The target is an ESX-1 secretion-associated protein from Micromonosporaceae.

Target sequence: MGNPTGDQVKAAIEGLRTDASTWSTMSLQLTGAHGVAQRLTLGTFEFSGLAHAAGTDETYEQIRQKMADLLDQASLTFDAIGDAIRKAADDYERDEDNTVHRMQNVY

Starting minibinder sequence: SERETFEEFDELLEEVQGYVDILEAMKPFFSPRLRRKARDIKEEYDKIVKNFRKFVDKALKEME

Folding the sequences together gives this model.
């Protein structure tokens, strides 16, 4: 009586596929955020000459570039997580008849 | 303006914090490869936040 029913298995697979889609959507949002970071530049003439001489504008630009790089890497990683969950759902569906499957480390 | 740019960057950091929080919450369920990627993202994000806060504190004082 502890074994999942066919309906419970279908719901679990559907839940994994929904989760995978959620991660893919968040990856797209991070791609958008990457675009925002790329556009948040300071114009050469927005800072005073004193702030430029102190290297303040250059420090900000380095931080912005690192943030843009991070967002690109995060977007790729979120997509990879979605792919891993999707693969786990496909594996679970294939292995259903044999009851061989493990869900350990599905992410 | 510089102030508007810094405010928009701060809003971006707050948005990204949400995604980093999701990564941290789900990290125990990741494969070793994905767990390492999640750790690297968290570490770099924390550095960016720290460096930006230091930068803003310095920049605002020098403009006063």

All structures and binding effects described here are inferred by computation, not observed in experiments.

The first mutant changes the binder's phenylalanine 9 to leucine and glutamate 44 to tryptophan. With these mutations, predicted recognition of the target deteriorates sharply. In the starting design, Phe9 lies against target Leu40, Tyr60, Ile63, Arg64 and Met67, while Glu44 touches target Leu70. The mutant cannot be placed reliably. Leucine may underfill the ring's site, or tryptophan may crowd its own. The start remains the working design.

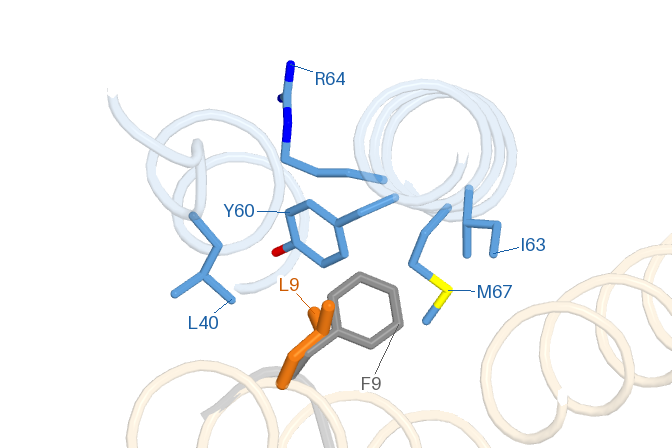
Phenylalanine 9 to leucine, overlaid on the earlier pose near target Leu40, Tyr60 and Met67, with the old side chain gray, the new one orange and target residues blue. In every panel, a dashed line is a polar contact in that particular model; the discussion ignores those that don't recur across predictions.

Under leucine 23 to isoleucine and phenylalanine 52 to leucine, predicted affinity goes far down. Binder Leu23 meets target Trp23 and Phe78, and binder Phe52 meets target Tyr60 and Ile63. Both replacements are still hydrophobic, so shape may be the problem, but no dependable complex emerges to show how.

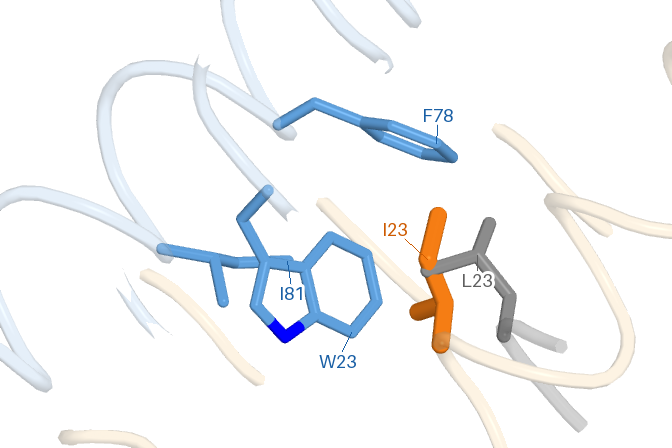
Leucine 23 to isoleucine, with target Trp23, Phe78 and Ile81.

With glutamate 2 to isoleucine and phenylalanine 29 to tyrosine, the mutant is a stronger predicted binder than the working design. Binder position 2, in the first helix, still touches target Glu46 but loses its packing and backbone hydrogen bond with target Phe47. Position 29 lets go of target Tyr107. These losses do not explain the gain, though removing a negative charge beside Glu46 could help. Both mutations are kept.

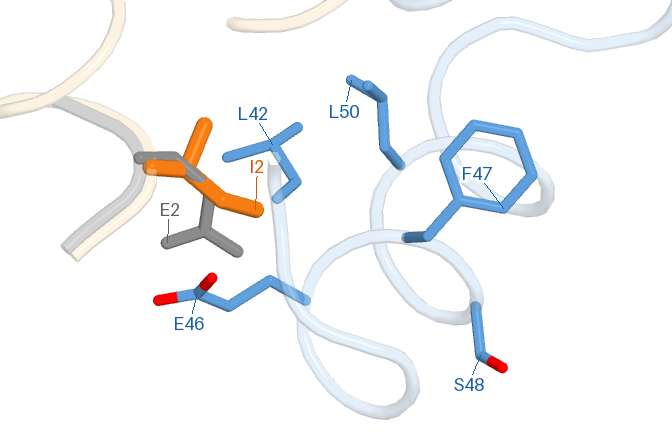
Glutamate 2 to isoleucine, with target Leu42, Glu46 and Phe47.

For phenylalanine 30 to glycine, tyrosine 45 to valine and phenylalanine 55 to methionine, the computed result is a large loss relative to the working design. Three binder rings go at once: Phe30, in the loop, from target Trp23 and Ile81; Tyr45 from target Leu70; and Phe55 from target Leu50, Thr59, Tyr60 and Ile63. The mutant finds no convincing pose, perhaps because so much nonpolar surface is gone.

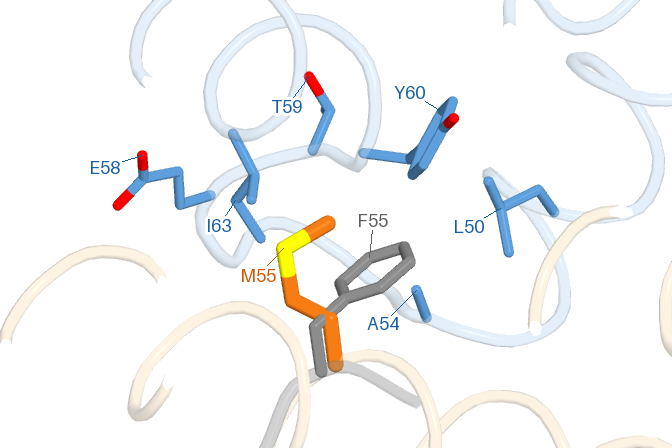
Phenylalanine 55 to methionine, overlaid on the earlier pose near target Leu50, Thr59, Tyr60 and Ile63.

The short version for glutamate 15 to leucine, methionine 26 to lysine and lysine 37 to arginine: likely better binding. Binder position 15 has no lasting target contact before or after, and Lys26 rests on target Trp23 as methionine did. In the second helix, Arg37 keeps the packing on target Thr77 and adds a hydrogen bond to it. That bond may contribute, but its effect is not isolated. All three mutations join the working design.

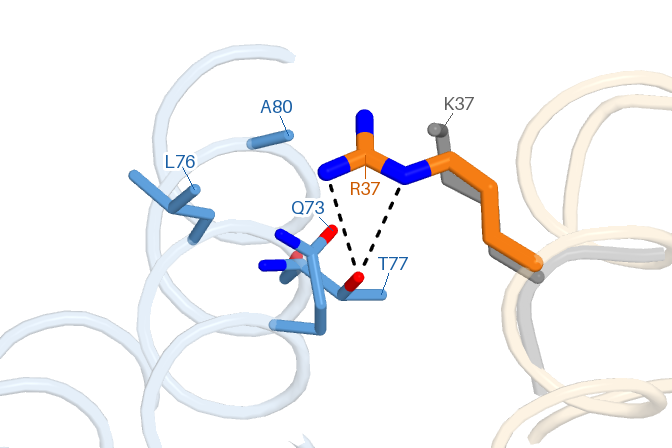
Lysine 37 to arginine, with target Gln73, Leu76, Thr77 and Ala80.

If the binder undergoes glutamate 8 to leucine, tyrosine 19 to methionine and isoleucine 41 to threonine, its complex is predicted to form far less readily. Position 8 stays on target Leu40. Binder Met19 still reaches target Met26, Leu30 and Phe78, but loses tyrosine's hydrogen bond to target Gln29. The smaller, more polar Thr41 keeps target Leu70 while giving up Ala74 and Thr77. Either loss could matter.

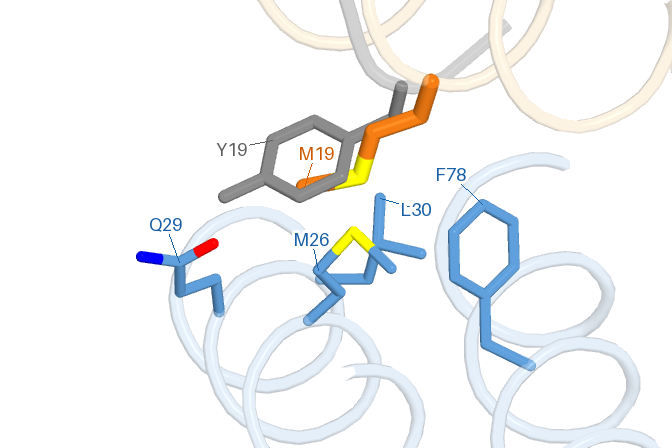
Tyrosine 19 to methionine, with target Met26, Gln29, Leu30 and Phe78.

Should glutamate 8 to aspartate and phenylalanine 52 to tyrosine be introduced, recognition is expected to continue essentially unaltered. Binder Asp8 still touches target Leu40, and binder Tyr52 still touches target Ile63. A shorter acid and an added hydroxyl seem tolerable, even as a few contacts elsewhere slip. Neither mutation is kept.

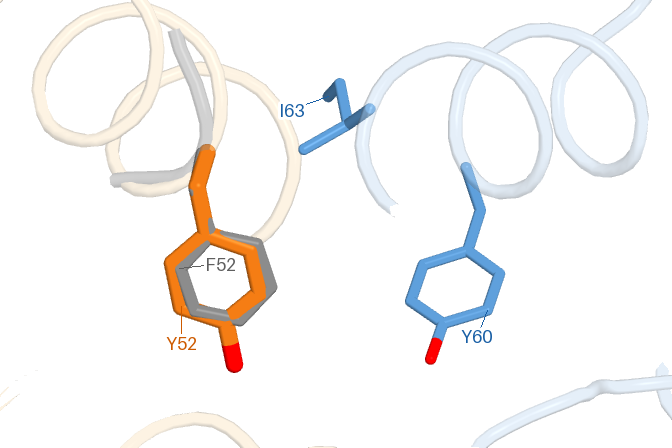
Phenylalanine 52 to tyrosine, with target Tyr60 and Ile63.

Under phenylalanine 9 to glutamate and phenylalanine 55 to tyrosine, computed affinity drops steeply. Binder Glu9 keeps target Leu40 and hydrogen-bonds to Tyr60, but no longer reaches Ile63, Arg64 or Met67. Binder Tyr55 leaves target Thr56, Thr59, Tyr60 and Ile63 for Ala54 alone. One hydrogen bond probably cannot repay the lost packing and the cost of putting a charge in a largely nonpolar site.

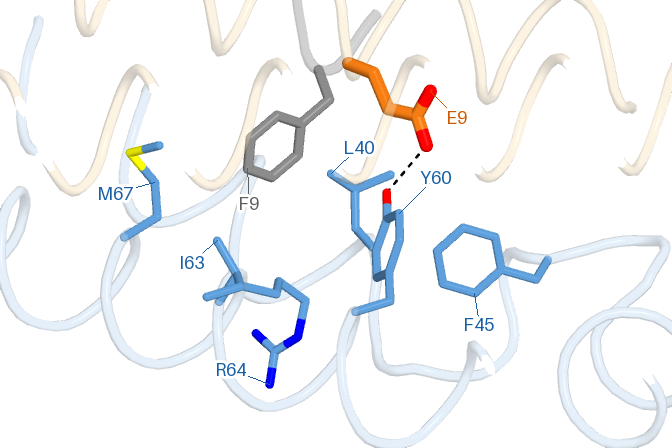
Phenylalanine 9 to glutamate, with target Leu40, Tyr60, Ile63, Arg64 and Met67.

With serine 1 to arginine and isoleucine 48 to leucine, the mutant is predicted to bind about as well as the working design. Arg1, at the binder's tip, only brushes target Leu42 and Glu46. Binder Leu48 loses target Lys66 and Leu70 but stays on Met67, which may be enough for a hydrophobic residue here. The working design is unchanged.

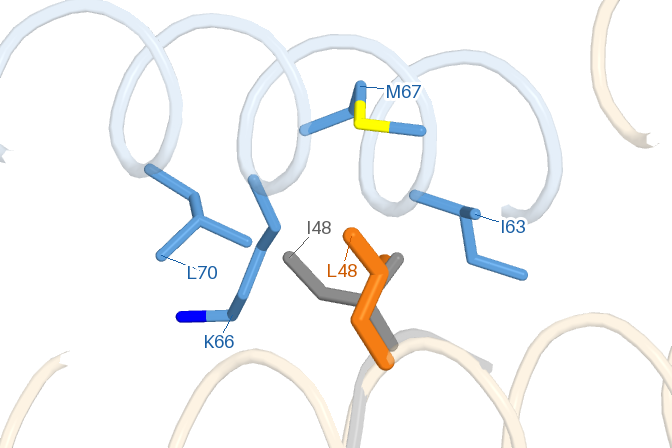
Isoleucine 48 to leucine, with target Lys66, Met67 and Leu70.

Modelling isoleucine 41 to tyrosine and glutamate 44 to leucine gives a large loss in binding. Both binder positions still touch target Leu70, but Tyr41 misses target Ala74 and Thr77, as threonine did. Since a smaller and a larger residue lose the same contacts, isoleucine's shape seems to suit this spot, although neither is tested alone.

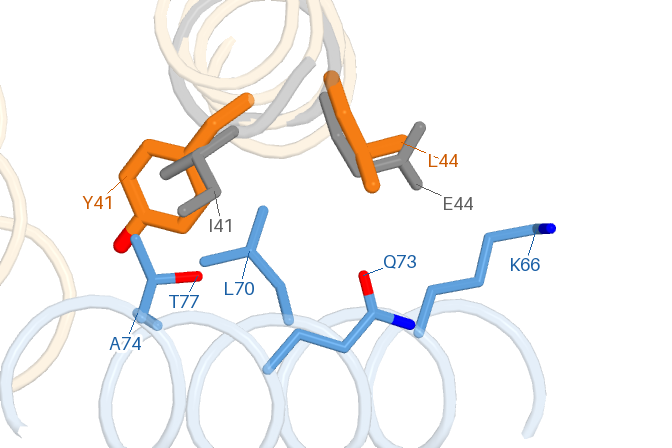
Isoleucine 41 to tyrosine and glutamate 44 to leucine, with target Leu70, Ala74 and Thr77.

In brief, for isoleucine 22 to arginine and alanine 59 to glutamine: likely no change in binding. Binder Arg22 keeps target Met26 but loses Trp23, which binder Leu23 now touches. The longer Gln59 settles on target Thr56, which alanine only grazed. These small exchanges may cancel, and neither mutation is adopted.

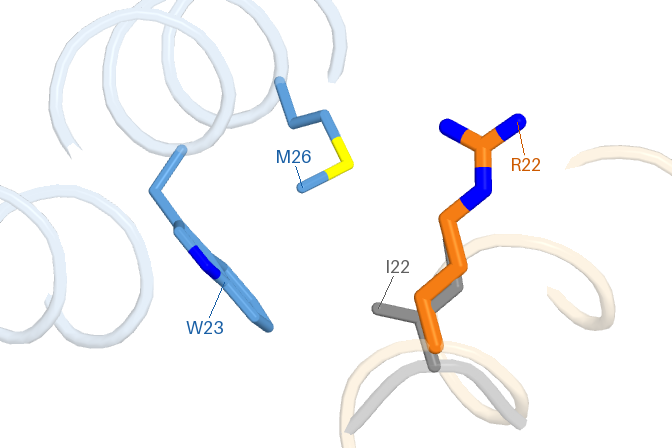
Isoleucine 22 to arginine, with target Trp23 and Met26.

If the binder takes serine 1 to tyrosine and phenylalanine 55 to tyrosine, the complex is expected to form less readily. Position 1 stays clear of the target. Binder Tyr55 keeps target Thr59, Tyr60 and Ile63, trading Thr56 for Ala53, and binder Leu12 slips off target Met67. The added hydroxyl at 55 may fit poorly, but the contacts offer only a weak explanation.

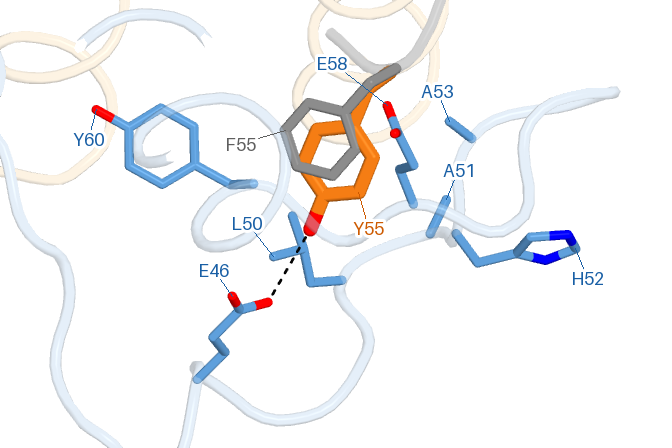
Phenylalanine 55 to tyrosine, with target Leu50, Ala53 and Tyr60.

Should leucine 12 to glycine and isoleucine 48 to glutamine be introduced, predicted recognition will deteriorate. Glycine gives up all of binder Leu12's contacts, with target Ala33, Ala37, Met67 and Leu71, and may also loosen the first helix. Polar Gln48 retains only target Lys66. Binder Val16 loses target Met67 too, so thinner hydrophobic cover around that methionine is a plausible cause.

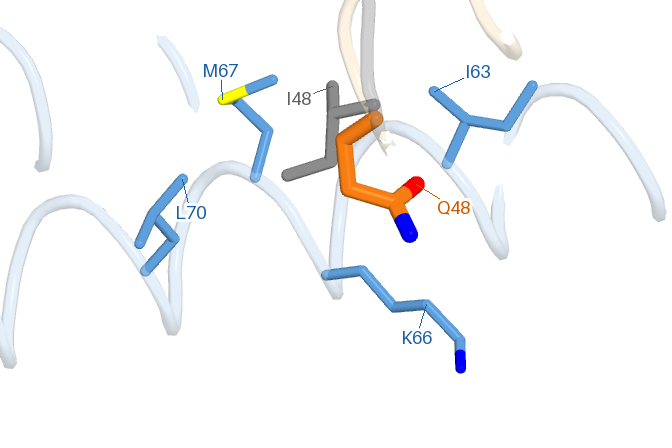
Isoleucine 48 to glutamine, with target Lys66, Met67 and Leu70.

Under asparagine 51 to glutamate and phenylalanine 55 to valine, predicted affinity goes up. Binder Asn51 hardly reached target Ile63, whereas Glu51 packs against it and forms a salt bridge with target Lys66. Val55 keeps target Thr59, Tyr60 and Ile63 with less bulk. Further along, binder Ala59 gains target Phe47, and binder Glu62 gains Leu50 and a backbone hydrogen bond with Ser48 of the target. Valine may let this end of the helix sit closer, though its share cannot be separated from the salt bridge's. Both mutations enter the working design.

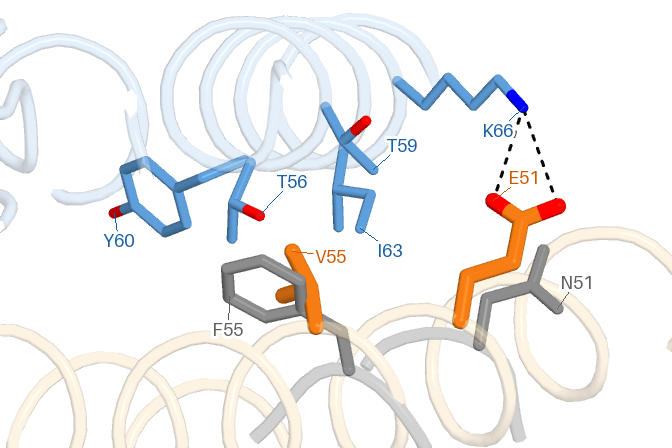
Phenylalanine 55 to valine and asparagine 51 to glutamate, with target Thr59, Tyr60, Ile63 and Lys66.

With valine 16 to histidine, isoleucine 48 to glutamate and glutamate 62 to lysine, the mutant is a much weaker predicted binder. His16 leaves target Met67 and Leu71 and just skims Ala74. Glu48, like glutamine before it, holds only target Lys66. Lys62 loses the hydrogen bonds with target Ser48 and Thr56, and binder Glu51 loses its salt bridge. Polar side chains at 16 and 48 probably suit the nonpolar surface poorly, and the charge reversal may add to the damage.

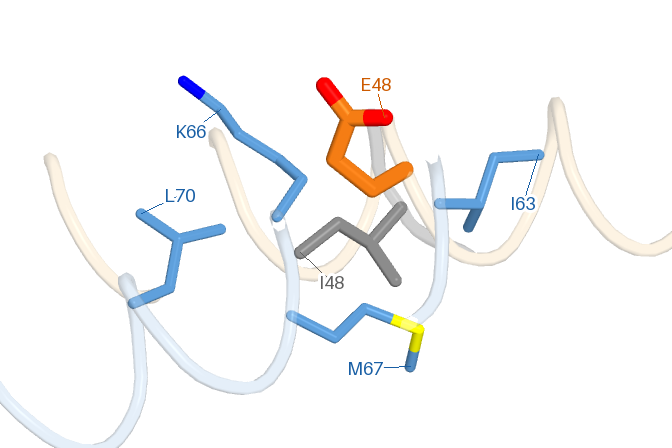
Isoleucine 48 to glutamate, with target Lys66, Met67 and Leu70.

For arginine 37 to lysine and tyrosine 45 to histidine, computed binding is on a par with the working design. Binder Lys37 packs on target Thr77 without the hydrogen bond, and the smaller ring of binder His45 still meets target Leu70. Keeping the packing appears sufficient, and the working design stands.

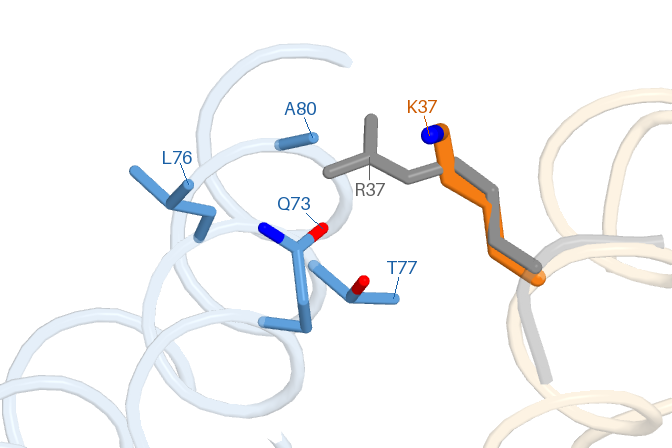
Arginine 37 to lysine, with target Gln73, Leu76, Thr77 and Ala80.

The short version for arginine 37 to lysine with phenylalanine 52 to isoleucine: likely unchanged binding. The hydrogen bond to target Thr77 again disappears without evident cost, suggesting that it is not what drove the earlier gain. Binder Ile52 packs on target Tyr60 and Ile63, which phenylalanine now only grazes, so a ring seems unnecessary here. Neither mutation is kept.

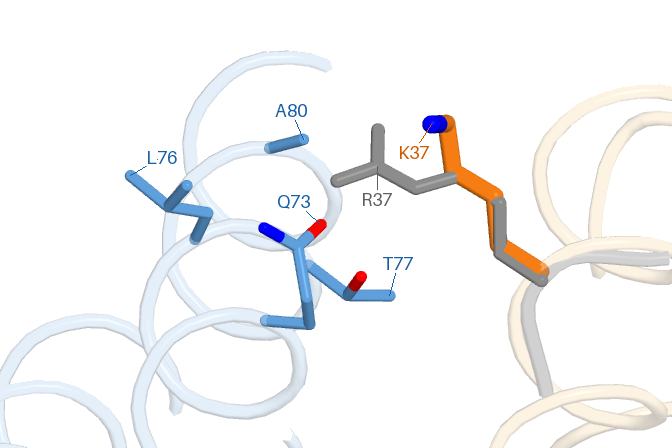
Arginine 37 to lysine, with target Thr77 and its neighbours Gln73, Leu76 and Ala80.

The best design overall is the working design, predicted to bind far better than the start and with a confidently modelled interface. Its mutations leave it with Ile2, Leu15, Lys26, Tyr29, Arg37, Glu51 and Val55.

Final sequence: SIRETFEEFDELLELVQGYVDILEAKKPYFSPRLRRRARDIKEEYDKIVKEFRKVVDKALKEME

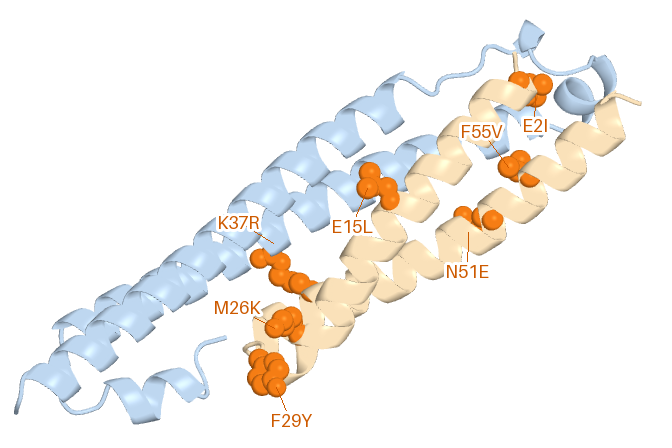
The final complex, with the target pale blue, the binder pale orange and the side chains that differ from the start as orange spheres.

The predictions favor a binder that covers this target's long hydrophobic face with well-fitted side chains, though every inference comes from combined mutations. On the binder's first helix, they favor an aromatic ring at 9 against target Leu40, Tyr60 and Met67, and aliphatic residues at 12 and 16 over target Met67 and Leu71. Tyrosine at 19 offers both packing and a hydrogen bond to target Gln29, while binder Leu23 and Phe30 cover target Phe78, Trp23 and Ile81.

On the second helix, the predictions favor isoleucine at 41 across target Leu70, Ala74 and Thr77, isoleucine or leucine at 48 on target Met67, and a compact valine at 55. Glutamates suit 51, beside target Lys66, and 62, beside target Ser48 and Thr56. There is latitude for arginine or lysine at 37, tyrosine or histidine at 45, and phenylalanine, tyrosine or isoleucine at 52. The changes to avoid, as modelled, are polar or charged residues at 9, 16 and 48, glycine at 12 or 30, a much smaller or larger residue at 41, and tyrosine at 55.